A loop cysteine was the most distinctive residue of this site, for the target was a 2Fe-2S ferredoxin, a kind of protein that uses cysteines to hold an iron-sulfur cluster. The binder was a 72-residue minibinder that faced it with two helices. Every complex described here was modeled, and every binding outcome was predicted from those models rather than measured.

Target sequence: MPTISFVYADGSSKTVVTQSGLSILDIAREHNVDLEGACEGSLACATCHVVLPKNFYDKLPPPTEAEEDMLDLAFGLTTTSRLGCQVIVTDEFDGMVVTIPSTTRNIK

Starting binder sequence: SRREERRRLIRLRAEIRDMIERIIEKYNRLLRRLRRNGGSASEIRRAERKRREYLRAQYEELERAERELRAQ

Folding the sequences together gives this model.
Amino acid sequence: MPTISFVYADGSSKTVVTQSGLSILDIAREHNVDLEGACEGSLACATCHVVLPKNFYDKLPPPTEAEEDMLDLAFGLTTTSRLGCQVIVTDEFDGMVVTIPSTTRNIK
Amino acid sequence: SRREERRRLIRLRAEIRDMIERIIEKYNRLLRRLRRNGGSASEIRRAERKRREYLRAQYEELERAERELRAQ
């Protein structure tokens, strides 16, 4: 069962133990991690934007063209950015740190 | 609660509308560049297809969000 750490822009973090086969968004939902997913994984938004460590990013299947095109519209894009609803976590991702970027457009 | 769900749907609607505007801007800028700088016909058709395809998906999501808001 992989362990995933979510880190926020303010430096706070939450570490969870999860099961293989869930998306990053699914994991966040199950563990009450504050990760936006306004479109619930339909690729209609980019609110589940996360930043991954390069070594783990490189192990993922490449994003689909649709994910890339929607991700390109996100604020704070990095070279290791993905949409959290599209990233499936397996046992090989144990210890991955998932960074949740801040956004000036997310008014709560 | 119903109040929280309504707030979520209003935010979702706003996010979808924002994405529609960004898609339009991105692809219209790309198409202007391709047409001005001698992009191939296949490049132009691909960009037009993506714009149409992504906007269709966004308008479907927008309609669903608006329908849910009316049910609240």
């Amino acid at each position: 069962m992989p362990t995933i750490s979510f880190v926020y822009a303010d430096g706070s973090s939450k570490t969870v133990v999860t099961q293989s086969g869930l998306s990053i968004l699914d994991i966040a939902r199950e563990h009450n991690v504050d990760l936006e997913g306004a479109c619930e994984g339909s690729l209609a938004c980019a609110t589940c934007h996360v930043v991954l460590p390069k070594n783990f990013y490189d192990k993922l299947p490449p994003p689909t063209e649709a994910e890339e095109d929607m991700l390109d519209l996100a604020f704070g894009l990095t070279t290791t950015s993905r949409l959290g609803c599209q990233v499936i976590v397996t046992d090989e991702f144990d210890g991955m740190v998932v960074t949740i970027p801040s956004t000036t457009r997310n008014i709560k | 609660s119903r109040r929280e769900e309504r707030r979520r749907l209003i935010r979702l609607r706003a996010e979808i509308r924002d994405m529609i505007e960004r898609i339009i801007e991105k692809y219209n800028r790309l198409l202007r560049r391709l047409r001005r700088n001698g992009g191939s016909a296949s490049e132009i058709r691909r960009a037009e297809r993506k714009r149409r395809e992504y906007l269709r998906a966004q308008y479907e999501e927008l309609e669903r969000a608006e329908r849910e808001l009316r049910a609240q």

At the start, the binder's first helix laid M19 against target C45 and L73, while its second reached target A44 and the acidic E65 and D69. Each variant was made from the best design so far, the template, and compared with it.

The first replacement, R22Y in the binder's first helix, ranked far worse. The arginine had hydrogen-bonded to the backbone of target L73 and rested against F75. With tyrosine, the binder could not be placed reliably, so there were no new contacts to interpret. A rigid ring may have fitted poorly where a flexible chain had lain.

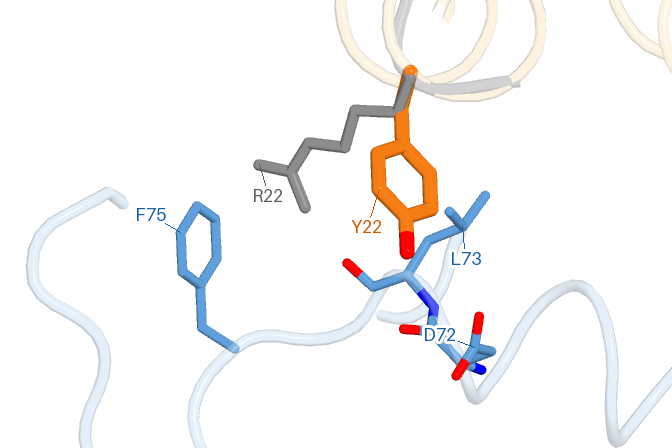
R22Y is laid onto the earlier design's pose, with the old side chain in gray, the new one in orange, and target D72, L73 and F75 in blue. Here and below, any dashes link polar atoms that lie close in one sampled model; some don't hold up in repeat predictions, and the text doesn't count them.

At the same position, R22A ranked about level with the template, which stayed in place. Alanine gave up the hydrogen bond and the contact with target F75, and only grazed L73. This suggested that the arginine was dispensable, and that tyrosine's problem had been what it added.

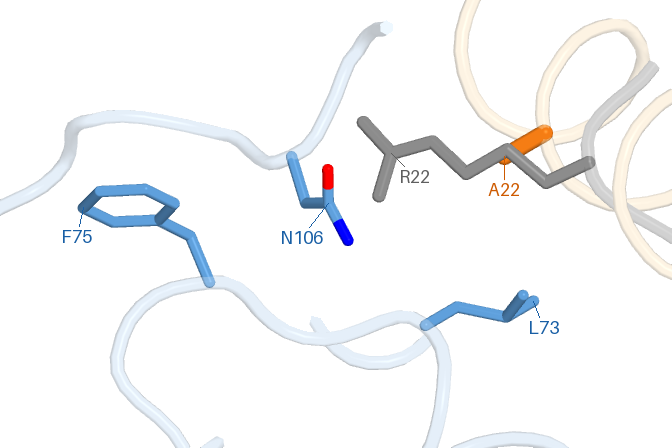
R22A is shown with target L73, F75 and N106.

E61F, in the second helix, ranked better and became the template. Glutamate had lain against target A44, whereas phenylalanine settled on A38 and C39. The binder shifted, losing contacts between its L12 and target A38 and between its Y54 and target A66. A nonpolar ring probably suited this loop better than a negative charge, given the small nonpolar residues there and the nearby target E40.

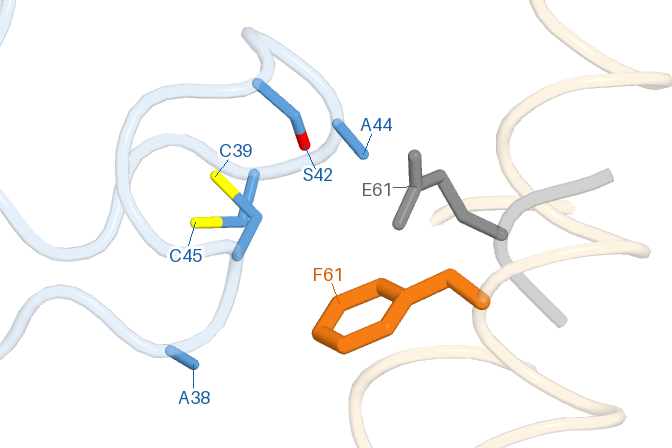
E61F appears beside target A38, C39, S42, A44 and C45.

The pair I10L+Q58N ranked better too, and both replacements were carried forward. Position 10, in the first helix, had no consistent contact with the target before or after. At position 58, in the second, the shorter asparagine kept glutamine's hydrogen bond to the backbone of target A44. The pose moved again: binder L12 regained target A38, binder E15 left its salt bridge with target R105 to lie against E36, and binder M19 traded target M70 for C45. The shorter amide may have reseated the binder, but neither replacement was tested alone.

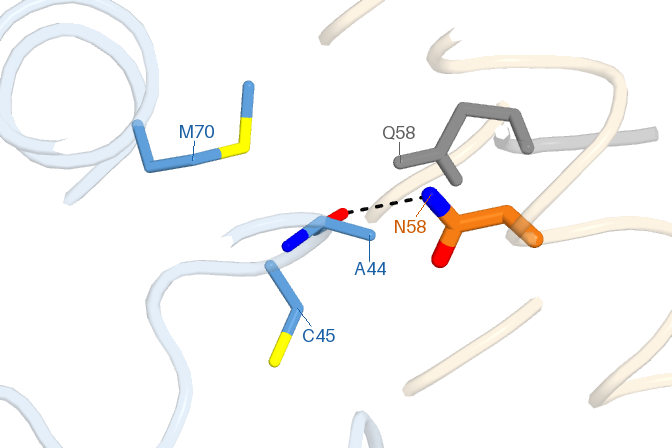
Q58N is shown with target A44, C45 and M70.

With N58L, the design ranked far worse. Leucine touched target C45, but its side chain could not make asparagine's hydrogen bond to the A44 backbone. Elsewhere, binder K26 lost contact with target L73, and gains such as a salt bridge from binder R8 to target E36 did not compensate. The loop's backbone seemed to need a polar partner here.

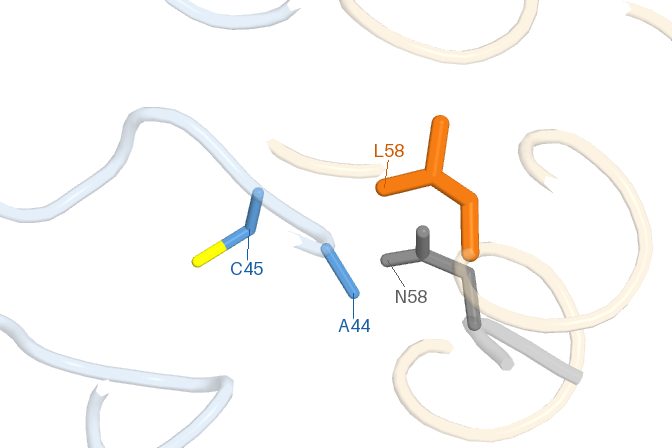
N58L is drawn next to target A44 and C45.

Enlarging the second helix's ring through F61W also ranked far worse. Phenylalanine had rested on target C39, while tryptophan lay against A38 and C45 and hydrogen-bonded to the A38 backbone. The salt bridge between binder R64 and target E40 disappeared. The bigger ring may have made its new contacts at the expense of the fit around it.

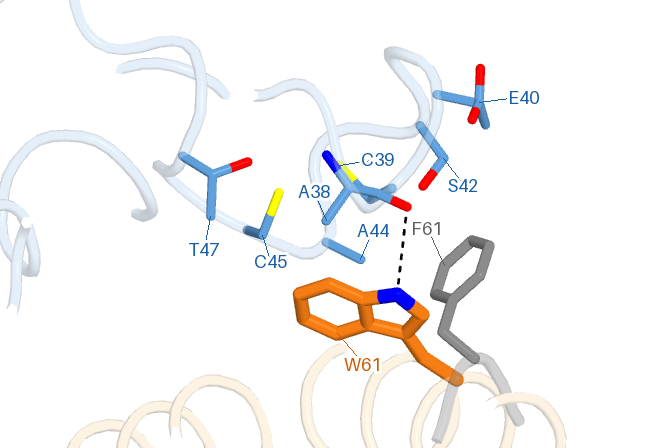
F61W is shown among target residues including A38, C39, E40 and C45.

I23V removed a single carbon from the first helix, and the variant ranked far worse. Isoleucine had nestled against target L73, which valine scarcely reached. A new salt bridge from binder R11 to target E36 did not rescue the design, suggesting that close nonpolar packing on L73 mattered a good deal.

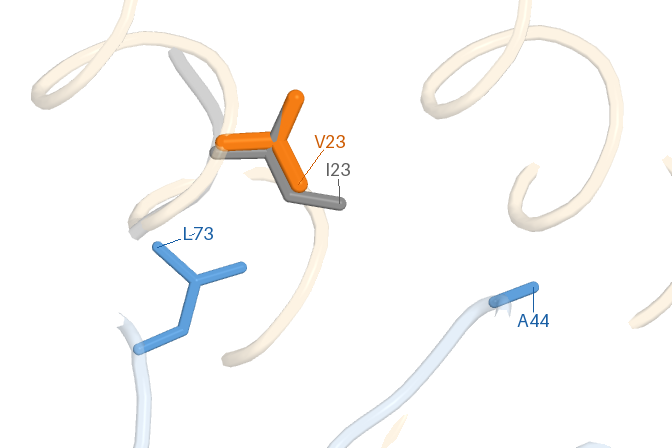
I23V appears with target A44 and L73.

L12K+F61A, with one replacement in each helix, left the ranking about unchanged and was not kept. Lysine preserved leucine's contacts with target E36 and A38 and added a salt bridge to E40. Alanine lost the ring's contact with target C39 and only brushed A38, while binder R64 lost its own bridge to E40. A gain at one position may have offset a loss at the other, or both changes may have mattered little.

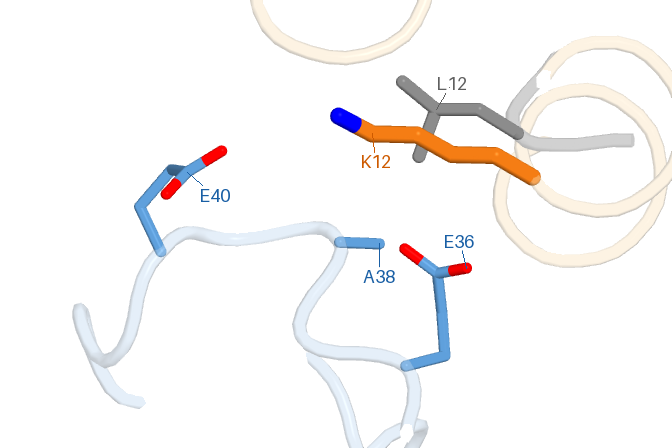
L12K is shown with target E36, A38 and E40.

The conservative replacement D18E ranked worse. This first-helix position lay at the fringe of the interface, where aspartate skimmed target F75 and R105 and glutamate skimmed T104 and R105. Binder F61 also picked up target A44. These contacts did not explain the decline.

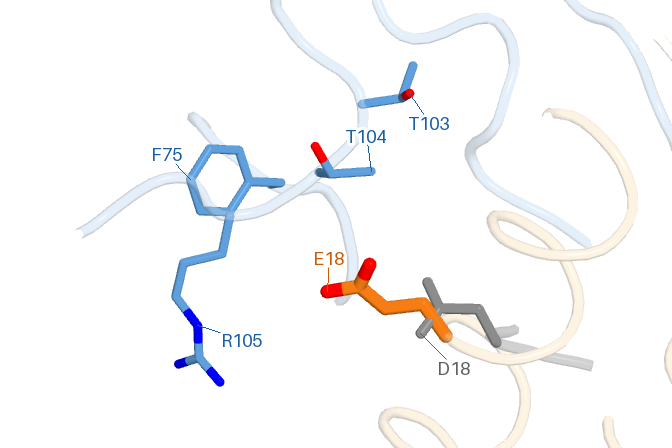
D18E is drawn near target F75, T103, T104 and R105.

Reversing a first-helix charge with K26D ranked far worse. Lysine had formed a salt bridge with target D72, hydrogen-bonded to the D69 backbone and leaned on L73. The aspartate variant yielded no trustworthy pose. A short, negative side chain facing this acidic helix would probably forfeit those interactions and be repelled as well.

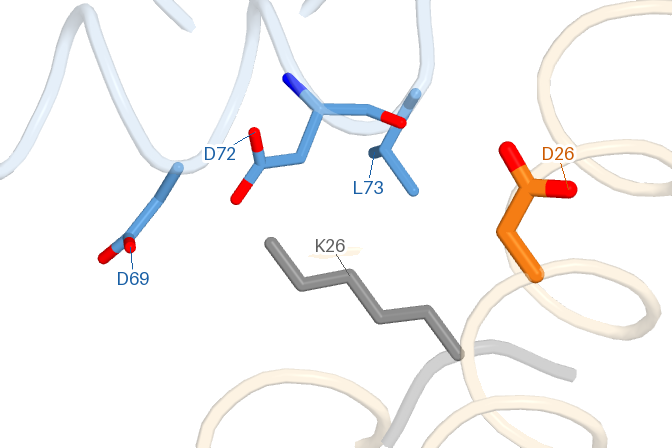
K26D is shown with target D69, D72 and L73.

M19F, in the middle of the first helix, ranked worse. Phenylalanine kept methionine's contacts with target C45, A46 and L73 and added M70. Its neighbors rearranged, however: among other changes, binder L12 came off target A38 and binder E15 moved from target E36 to T103. Flexible methionine may have fitted this space with less disturbance than a stiff ring.

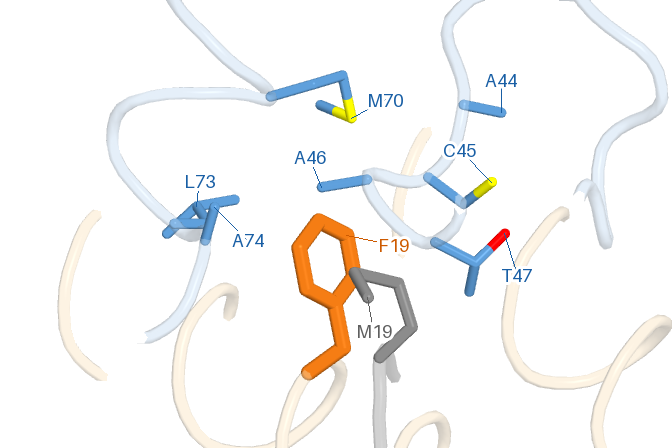
M19F sits among target residues including C45, A46, M70 and L73.

Next came L12Q, which ranked better and was adopted. Leucine, early in the first helix, had lain against target E36 and A38. Glutamine stayed on A38 and added a hydrogen bond to its backbone. Binder R11 also gained a salt bridge with target E36, and binder E15 reached target T47. As at position 58, an amide seemed well suited to exposed loop backbone.

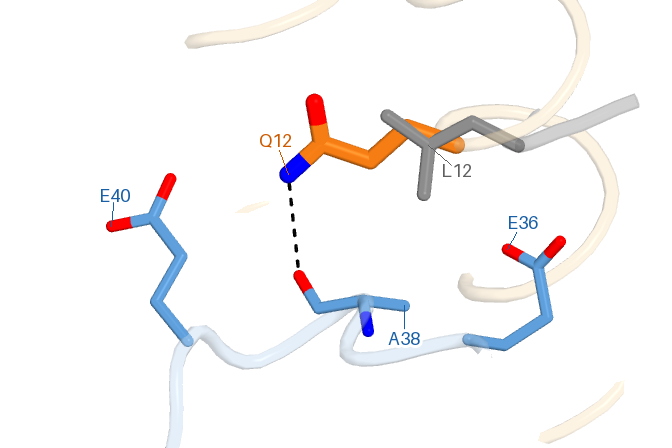
L12Q is shown beside target E36, A38 and E40.

One helical turn along, E15N ranked better and joined the template. Glutamate had hydrogen-bonded to target N106, but had also held its negative charge close to target E36. Asparagine kept the contact with target T47 and hydrogen-bonded to E36 in place of N106. Turning a repulsion into a hydrogen bond was the likely benefit.

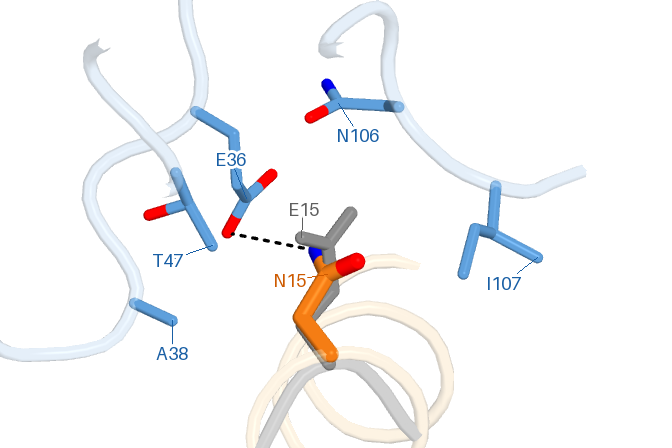
E15N appears with target E36, A38, T47, N106 and I107.

K50R+A57L, both in the second helix, ranked far worse. Arginine retained lysine's salt bridges to target E65 and D69 but no longer lay snugly against D69. Leucine pressed on target A44, which alanine had hardly reached. Either larger side chain might have upset the fit, and this variant could not separate them.

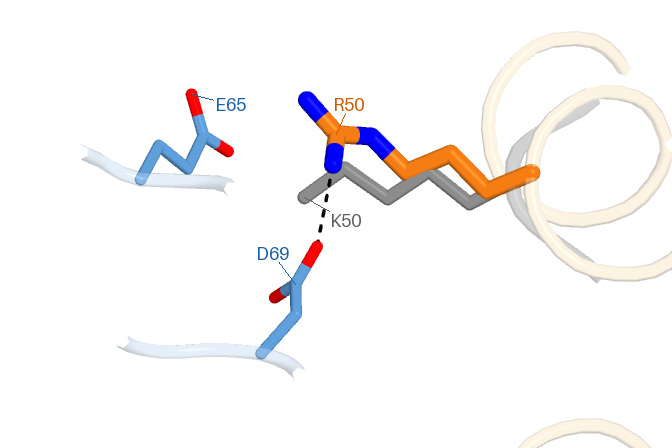
K50R is shown with target E65 and D69.

On its own, A57Y ranked worse. Like leucine, tyrosine turned a glancing approach to target A44 into direct contact. Both results fitted the idea that position 57 had little room beside the loop, although they did not clear K50R of a share in the earlier drop.

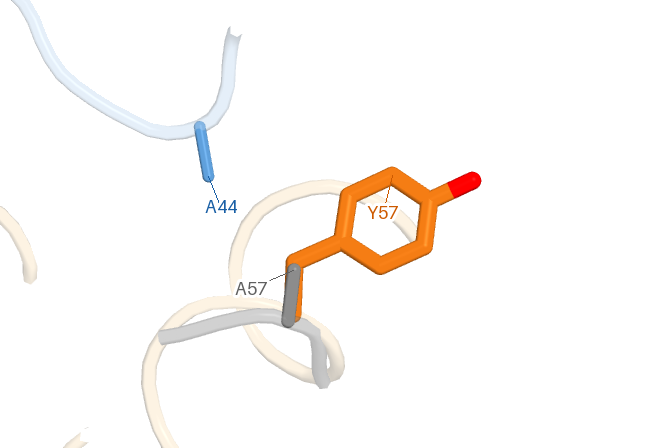
A57Y is drawn next to target A44.

R46K made no real difference to the ranking, so the template kept its arginine. Either side chain formed a salt bridge from the second helix to target E65, which suggested that the shape of the positive group mattered little here.

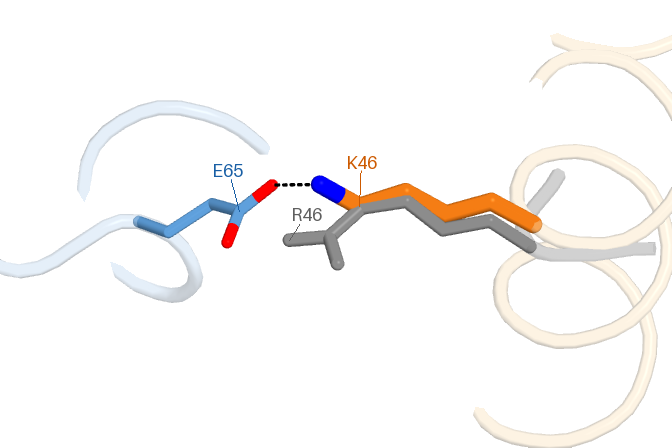
R46K is shown with target E65.

The second-helix pair K50Q+F61V ranked far worse. Glutamine exchanged lysine's salt bridges to target E65 and D69 for hydrogen bonds. Phenylalanine had covered target C39, E40 and S42, whereas valine made only faint contact with A38 and C39. New contacts from binder Q12 to target E40 and from binder I16 to target A38 were not enough. The lost charge, the lost ring or both could have been responsible.

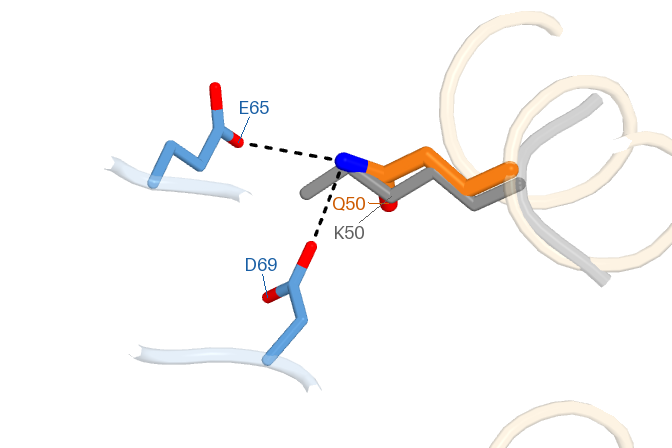
K50Q appears with target E65 and D69.

The best design overall was therefore the template carrying I10L+L12Q+E15N+Q58N+E61F. It ranked far better than the starting binder, and its interface was predicted with confidence.

Final binder sequence: SRREERRRLLRQRANIRDMIERIIEKYNRLLRRLRRNGGSASEIRRAERKRREYLRANYEFLERAERELRAQ

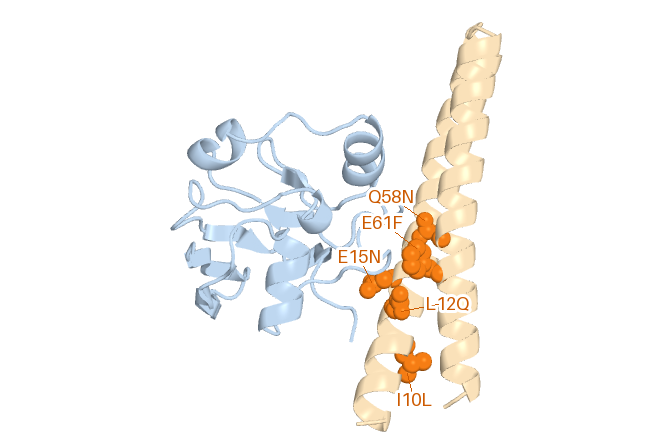
The final complex is shown with the target in pale blue, the binder in pale orange, and the side chains that differ from the start as orange spheres.

Taken together, the predictions favored a closely fitted nonpolar center, with binder M19 on target C45 and A46 and binder I23 on target L73. Along the target's loop they favored neutral amides: binder Q12 and N58 for the backbone of A38 and A44, and binder N15 for E36. Phenylalanine was the preferred cover for target C39 from binder position 61, although alanine was tolerated alongside L12K.

Around that center, the favored design met the target's acids with positive charges: binder K26 with D72, K50 with E65 and D69, R11 with E36, R64 with E40, and either arginine or lysine at 46 with E65. Of these, K26 had the clearest support, while binder R11 and R64 were never varied, nor was Y54, which hydrogen-bonded to target D69. On the binder, the predictions argued against negative charge at 15 or 26, a shorter side chain at 23, a nonpolar one at 58, tryptophan at 61, and the aromatic rings tried at 19, 22 and 57.